The binder covered a mixed surface on a bacterial YdhG-like domain-containing protein. Strands and loops supplied aromatic and methionine side chains, interspersed with lysines, arginines and glutamates. The 87-residue minibinder lay against this surface mainly through its third helix, with further contacts from its first and second.

Target sequence: MEPAEQIDKMIEEHPDWRGEALAEARRIILGVDSGITEHWKYMGAPVWECDGPLVVGNIFKSKVKLGFMYGAQLDDPSGLFNGELKGNQRRSYELYEGDQIDADGLAGLVKAGIERNRSK

Starting binder sequence: SKEEEYEKVEAEIEKATFPELKELFREFVRKGSSYKEAIEVLAKEGRKLAKEKGFKFPKSMSAERIKIFFDTFAEFVVDIVYDEAAQ

Predicted starting complex, target first:
């Protein structure tokens, strides 16, 4: 099964605010650059890559987590990172029920991640 | 491609080590470890287990990528176990 189909299935299997949030995050991420590819890693998680890893998505019982694998190296002018804040490499943007995704902020972080990957 | 080769090795390591890492973390939680400490310990143990099981990374694969792989996988293990326990 292709990664995109597995991500579709994951979203369909959570027909609630979590599936909706992941689907919206996916659209925003993919919209940043046509070179972004979808992958299925870490025993069943969506991963978005462009010239290297960018974001890992996860659905949990009470949150949706967007893990930025090199997040500590990225400027976060919109203040979206609210998890892994003391980590050496990773940061996360964690969404809870009732949250709205900051689409421009998310796109900005993804773009910064691509720029970081291309500088390496 | 190199990327496909790296992903294949990573996936094989994930499958081979996931059950042991989950059990290790469940024991570690009983001891009252912090979220960050658990991730650090599991990343180190995941790398150790992969080596003990005979896995080798391609020579072209950077140390940075190997580190981020084990750190990210360890975080996933911790998150899953905490999520399972939340019921």
């Amino acid at each position: 099964m292709e990664p995109a189909e597995q991500i579709d299935k994951m979203i369909e299997e959570h027909p609630d605010w979590r599936g909706e949030a992941l689907a919206e995050a996916r659209r925003i991420i993919l919209g940043v650059d046509s070179g972004i590819t979808e992958h299925w890693k870490y025993m069943g998680a969506p991963v978005w890559e462009c010239d290297g890893p960018l974001v890992v998505g996860n659905i949990f019982k009470s949150k949706v987590k967007l893990g930025f694998m090199y997040g500590a190296q990225l400027d976060d002018p919109s203040g979206l990172f609210n998890g892994e804040l003391k980590g050496n490499q990773r940061r996360s943007y964690e969404l809870y029920e009732g949250d709205q995704i900051d689409a421009d902020g998310l796109a900005g972080l993804v773009k910064a991640g691509i720029e970081r990957n291309r500088s390496k | 491609s190199k990327e496909e080769e790296y992903e294949k090795v990573e996936a094989e390591i994930e499958k081979a080590t996931f059950p042991e890492l989950k059990e290790l973390f469940r024991e570690f939680v009983r001891k009252g470890s912090s979220y960050k400490e658990a991730i650090e310990v599991l990343a180190k143990e995941g790398r150790k287990l992969a080596k003990e099981k005979g896995f080798k990374f391609p020579k072209s694969m950077s140390a940075e990528r190997i580190k981020i792989f084990f750190d990210t996988f360890a975080e996933f293990v911790v998150d899953i176990v905490y999520d399972e326990a939340a019921q």

All structures and binding outcomes here were computational predictions, and none was measured. Each mutant was made from the best design up to that point, called the reference, and compared with it.

## Mutant 1: F18M

Phe18, in binder helix 1, rested against target Met43. F18M was predicted to preserve affinity, and the starting design remained the reference. The new methionine also lay against Met43, suggesting that either hydrophobic side chain could serve this contact.

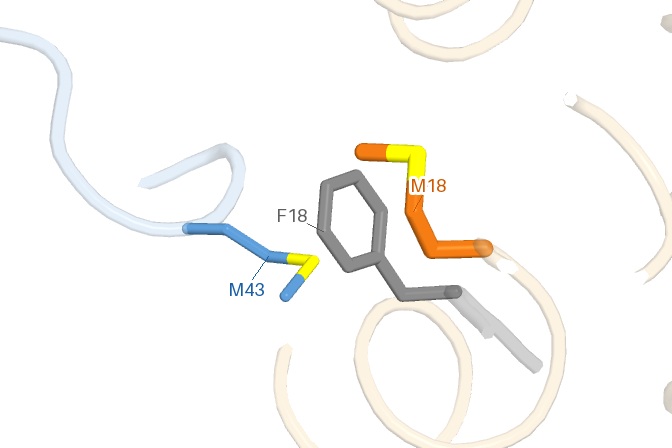
F18M beside target Met43, with the old side chain in gray, the new one in orange and target residues in blue. The close-ups each come from a single predicted structure, whose polar contacts are dashed; a bond that most other predictions lack is treated as absent in the text.

## Mutant 2: I68V

Ile68, in binder helix 3, nestled among target Met69, Tyr70, Gln89 and Arg90. The I68V mutant was modelled as a weaker binder than the reference and was set aside. Valine kept only the Tyr70 contact. Being one carbon shorter, it probably filled the site less completely.

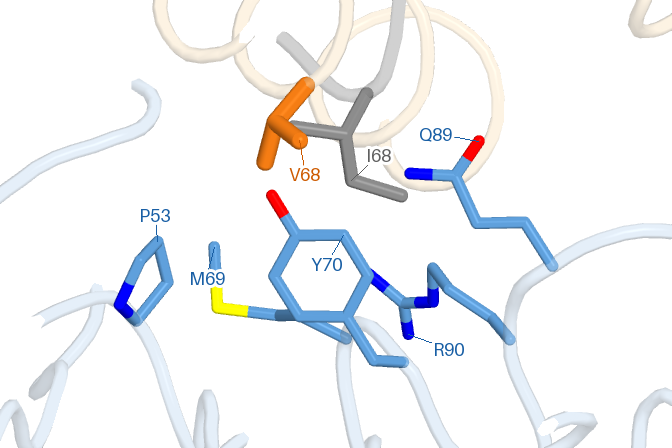
I68V among target Pro53, Met69, Tyr70, Gln89 and Arg90.

## Mutant 3: E10L

Glu10, in binder helix 1, only grazed target Lys41. Grafting E10L onto the reference loosened its predicted grip, and the change was dropped. Leucine found no lasting partner, and the salt bridge from binder Asp71 to target Arg90 disappeared elsewhere. A nonpolar side chain may have been a poor match for this charged edge.

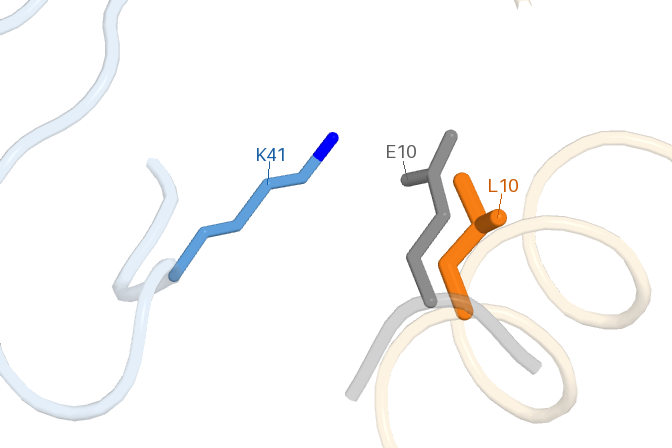
E10L near target Lys41.

## Mutant 4: E3R

Glu3, early in binder helix 1, formed a salt bridge with target Lys41 while sitting near the like charge of target Glu49. Checked in silico, E3R looked like a downgrade and was not kept. Arginine hydrogen-bonded to target Thr37 and His39 and leaned on His39, but the salt bridge was gone. Bringing positive charge toward Lys41 may have cost more than the new bonds returned.

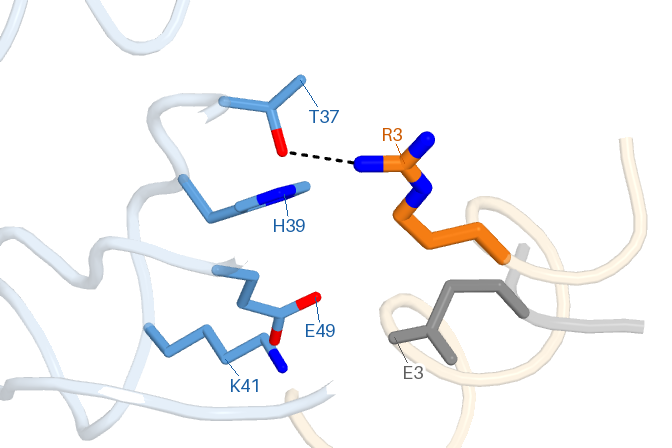
E3R with target Thr37, His39, Lys41 and Glu49.

## Mutant 5: E84Q

The binder's Glu84, late in helix 3, had only a glancing contact with target Lys61. E84Q was predicted to reduce affinity, so the reference stood. Glutamine made no steady contact, and two distant links dropped out: binder Tyr35 to the target's own Glu84, and binder Asp71 to target Arg90. Lost long-range attraction to Lys61 was a possible cause, though the local contacts explained little.

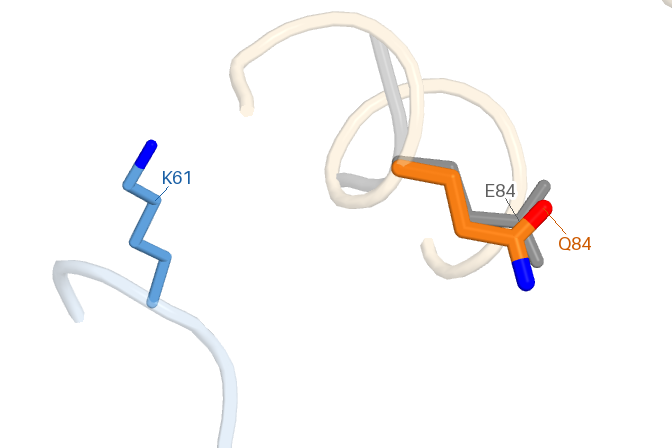
Binder change E84Q near target Lys61.

## Mutant 6: E64W

Glu64, in binder helix 3, lay against target Tyr70 and formed a salt bridge with target Arg116. Built from the reference, the E64W mutant was computed to be a far weaker binder and was discarded. It could not be placed reliably on the target, so no new contacts could be read. Loss of the charge pair was a likely cause, perhaps compounded by the bulky indole.

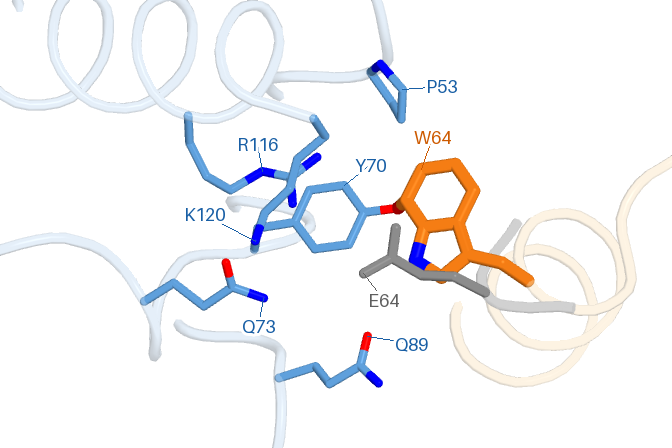
E64W with nearby target residues, including Tyr70, Arg116 and Lys120.

## Mutant 7: F73P

Phe73, midway along binder helix 3, packed against target Tyr42. Introducing F73P greatly loosened the predicted grip, and the reference was retained. No dependable bound arrangement emerged. Proline lacks the backbone NH needed for helical hydrogen bonding, so it probably distorted the main binding helix as well as removing an aromatic contact.

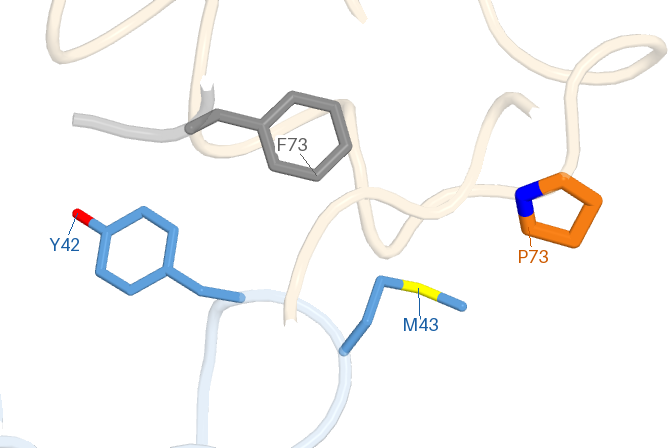
F73P laid onto the earlier design's pose, beside target Tyr42 and Met43.

## Mutant 8: E64L

E64L replaced the binder glutamate that touched target Tyr70 and paired with Arg116. In silico, it looked like a large downgrade and was dropped. The binder's position on the target became uncertain. Leucine is much closer to glutamate in size than tryptophan is, which pointed to the missing carboxylate more than to crowding.

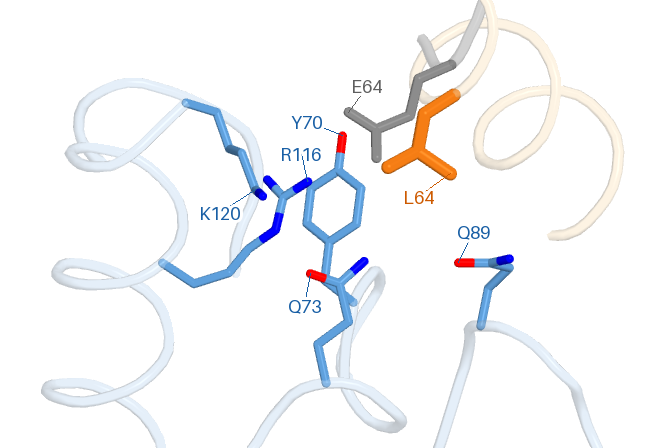
E64L with target Tyr70, Gln73, Gln89, Arg116 and Lys120.

## Mutant 9: E64I

E64I put a beta-branched side chain in place of the same glutamate, next to target Tyr70 and Arg116. It was predicted to reduce affinity, though less severely than the other two replacements, and was not kept. Again the complex could not be modelled with confidence. All three results fitted a need for an acid opposite Arg116, but the milder loss with isoleucine went unexplained.

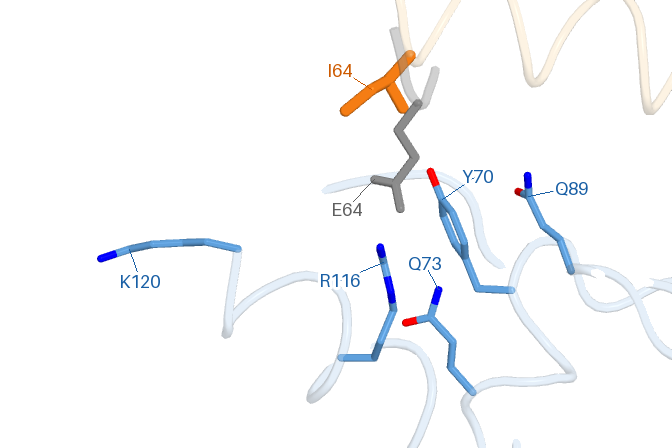
E64I with target Tyr70, Gln73, Gln89, Arg116 and Lys120.

## Mutant 10: A86I

Ala86, in the binder's terminal loop, scarcely reached target Lys61. The A86I mutant was modelled as the stronger binder and became the reference. Isoleucine packed against Lys61 and made a backbone hydrogen bond to it. The larger side chain probably covered the lysine's hydrocarbon stem and steadied the binder's tail. Elsewhere, binder Glu14 gained a hydrogen bond to the backbone of target Met43, while binder Ile68 lost touch with target Arg90.

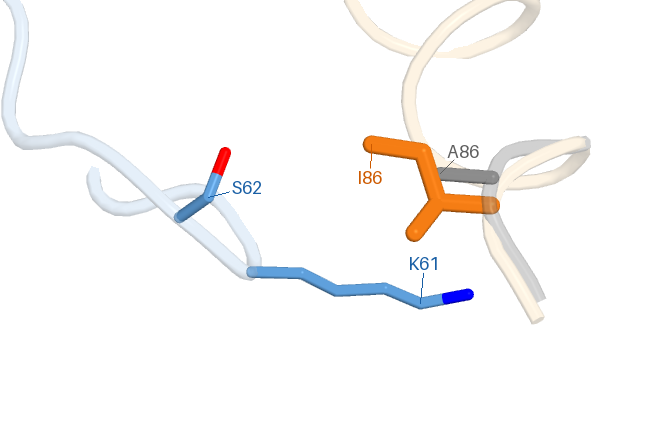
A86I beside target Lys61 and Ser62.

## Mutant 11: I68V

In the reference now carrying A86I, binder Ile68 touched target Met69, Tyr70 and Gln89. Grafting I68V onto this background loosened its predicted grip, so isoleucine stayed. Valine retained all three partners this time, although binder Ile86 lost its backbone hydrogen bond to target Lys61. Similar outcomes in two backgrounds suggested that the shorter side chain fitted less snugly even when it reached the same neighbours.

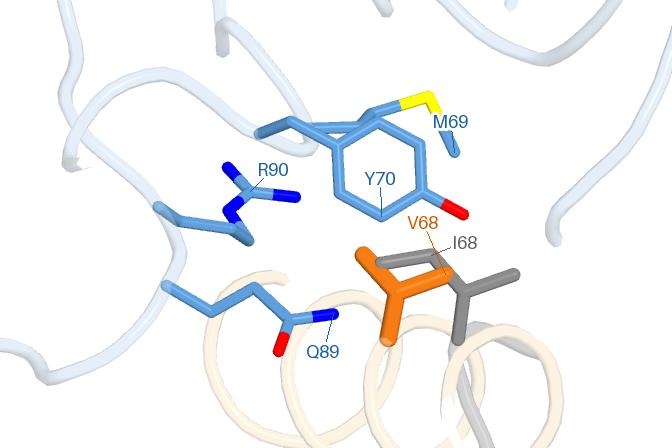
I68V among target Met69, Tyr70, Gln89 and Arg90.

## Mutant 12: F76T

Phe76, in binder helix 3, rested on target Met43 in the reference. Checked in silico, F76T looked like a large upgrade, and it was carried forward with A86I. Threonine packed against target Tyr42 instead. The phenyl ring may have been too bulky for the helix to settle well against this loop, but the exchange of contacts alone did not account for so large a gain.

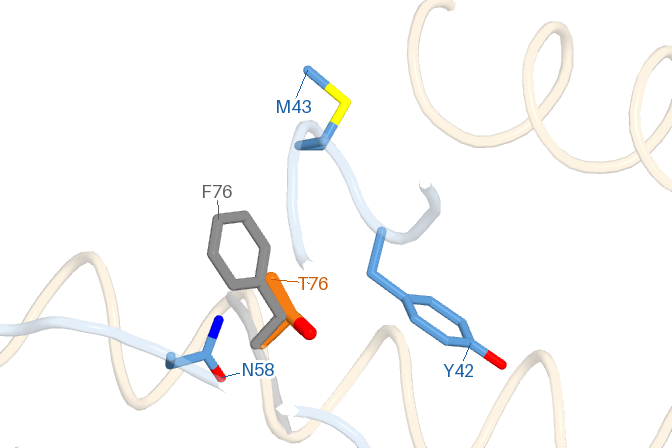
F76T with target Tyr42, Met43 and Asn58.

## Mutant 13: E10Q

Binder Glu10 still lay at the fringe of target Lys41. E10Q was predicted to leave affinity about the same, and the reference kept its glutamate. Glutamine brushed Lys41 just as lightly, while nearby binder Glu7 lost its salt bridge to that lysine. Taken with E10L, this suggested that polarity mattered more than charge at position 10.

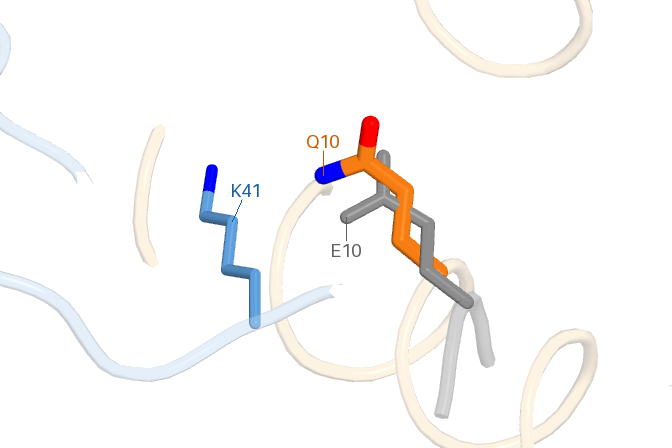
E10Q near target Lys41.

## Mutant 14: E3R, E7Q and D71P

Binder Glu3 and Glu7 both formed salt bridges with target Lys41 near target Glu49, and Glu7 also hydrogen-bonded to target His39. In helix 3, binder Asp71 made a backbone hydrogen bond to target Arg90. The mutant combining E3R, E7Q and D71P was computed to be a far weaker binder and was discarded.

Arg3 and Gln7 both lay against His39, with Gln7 keeping the hydrogen bond, but neither paired with Lys41. Pro71 merely skimmed target Gln89, and binder Glu75 lost its salt bridge to target Lys65. A proline within helix 3 was a plausible cause, but E3R had been unfavorable alone, and the three effects could not be separated.

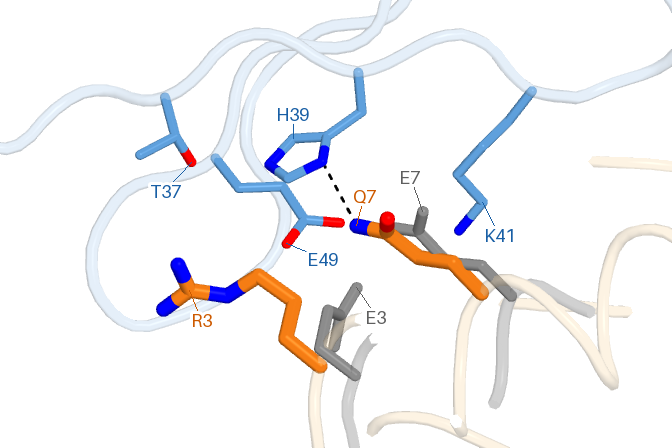
E7Q and E3R with target Thr37, His39, Lys41 and Glu49.

## Mutant 15: E3L, E7L and Y35K

E3L and E7L replaced the same two binder glutamates that paired with target Lys41 close to Glu49. Y35K replaced a helix 2 tyrosine that by now hardly met target Lys65 and Glu84. Grafting all three onto the reference improved its predicted grip, and this mutant became the reference.

Leu7 packed against target His39 and Lys41, whereas Leu3 made only marginal contacts. Lys35 formed a salt bridge with target Glu84 despite the nearby positive charge of Lys65. Salt bridges also appeared from binder Glu14 to target Lys41 and from binder Arg65 to target Glu49. Less repulsion near Glu49, hydrophobic packing and the new charge pairs could all have contributed, so no single change could be credited.

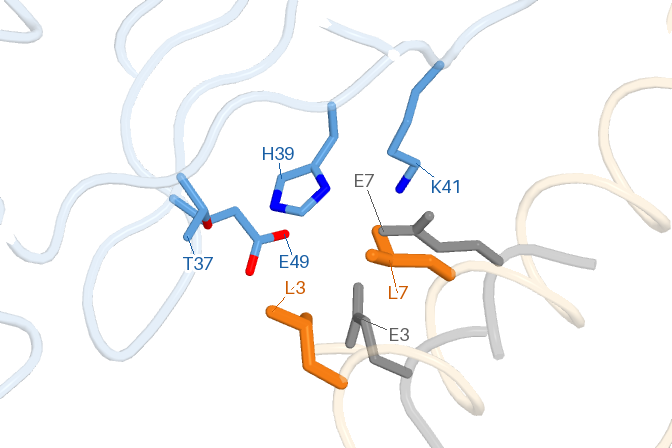
E7L and E3L with target Thr37, His39, Lys41 and Glu49.

## Mutant 16: E64Q, D79Y and I80W

All three changes fell in binder helix 3. Glu64 contacted target Tyr70 and Arg116, Asp79 lay on target Phe60 and paired with target Lys65, and Ile80 just brushed Phe60. Evaluated in silico, the combination looked like a large downgrade and was dropped.

Gln64 stayed against Tyr70 but held Arg116 by a hydrogen bond in place of the salt bridge. Tyr79 kept the Phe60 contact without pairing with Lys65, and Trp80 only grazed target Met43. Losing two charge pairs on this helix was a reasonable explanation, consistent with the earlier Glu64 mutants, although the added aromatic bulk could also have mattered.

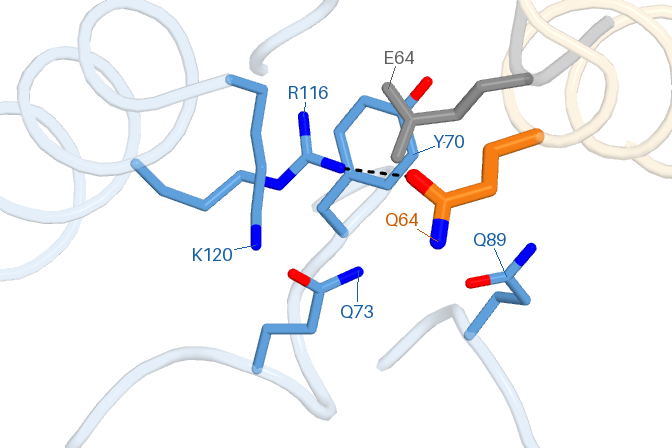
E64Q with target Tyr70, Gln73, Gln89, Arg116 and Lys120.

## Mutant 17: T72R

Thr72, in binder helix 3, sat against target Tyr42 and Met69. Compared with the reference, T72R was predicted to reduce affinity sharply, and it was not kept. The model gave no trustworthy placement for the binder. A long, charged arginine probably could not fit the space that threonine had occupied.

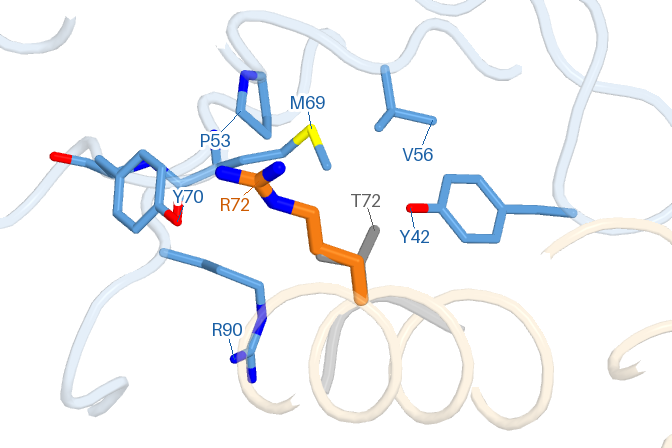
T72R laid onto the earlier design's pose, with target residues including Tyr42, Val56, Met69 and Arg90.

## The best design

Mutant 15 ranked highest overall. It carried E3L, E7L, Y35K, F76T and A86I, and was predicted to bind far better than the starting design, with a confidently modelled interface.

Final binder sequence: SKLEEYLKVEAEIEKATFPELKELFREFVRKGSSKKEAIEVLAKEGRKLAKEKGFKFPKSMSAERIKIFFDTFAETVVDIVYDEAIQ

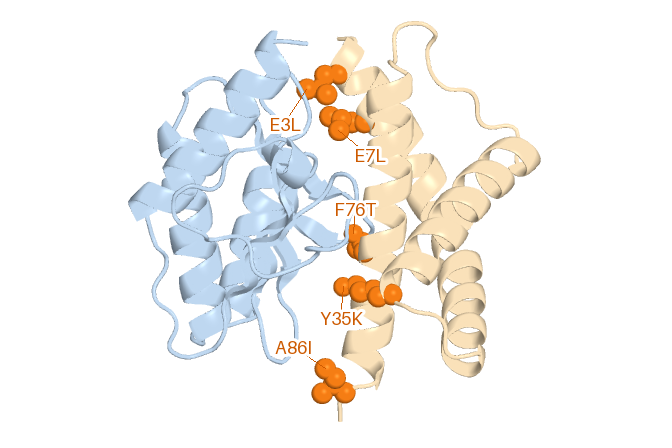
The whole final complex, with the target in pale blue, the binder in pale orange and the side chains that differ from the start as orange spheres.

## What the predictions favored

Binder helix 3 carried most of the interface. The predictions favored isoleucine over valine at position 68, against target Met69 and Tyr70, and compact threonines at 72 and 76, against target Tyr42. Binder Phe69 and Phe73 also packed on that tyrosine. Around this core, binder acids met target bases: Glu64 with Arg116, Asp71 and Glu75 with Arg90, and Glu75 and Asp79 with Lys65. The evidence for keeping an acid was clearest at position 64.

At the binder's edges, the models favored isoleucine at 86 against target Lys61, glutamate at 84 and a polar residue at 10, and they accepted phenylalanine or methionine at 18. Leucines at 3 and 7 with lysine at 35 were favored as a set. The changes to avoid were proline within helix 3, hydrophobic replacements for Glu64, arginine at 3 or 72, and a bulky ring at 76.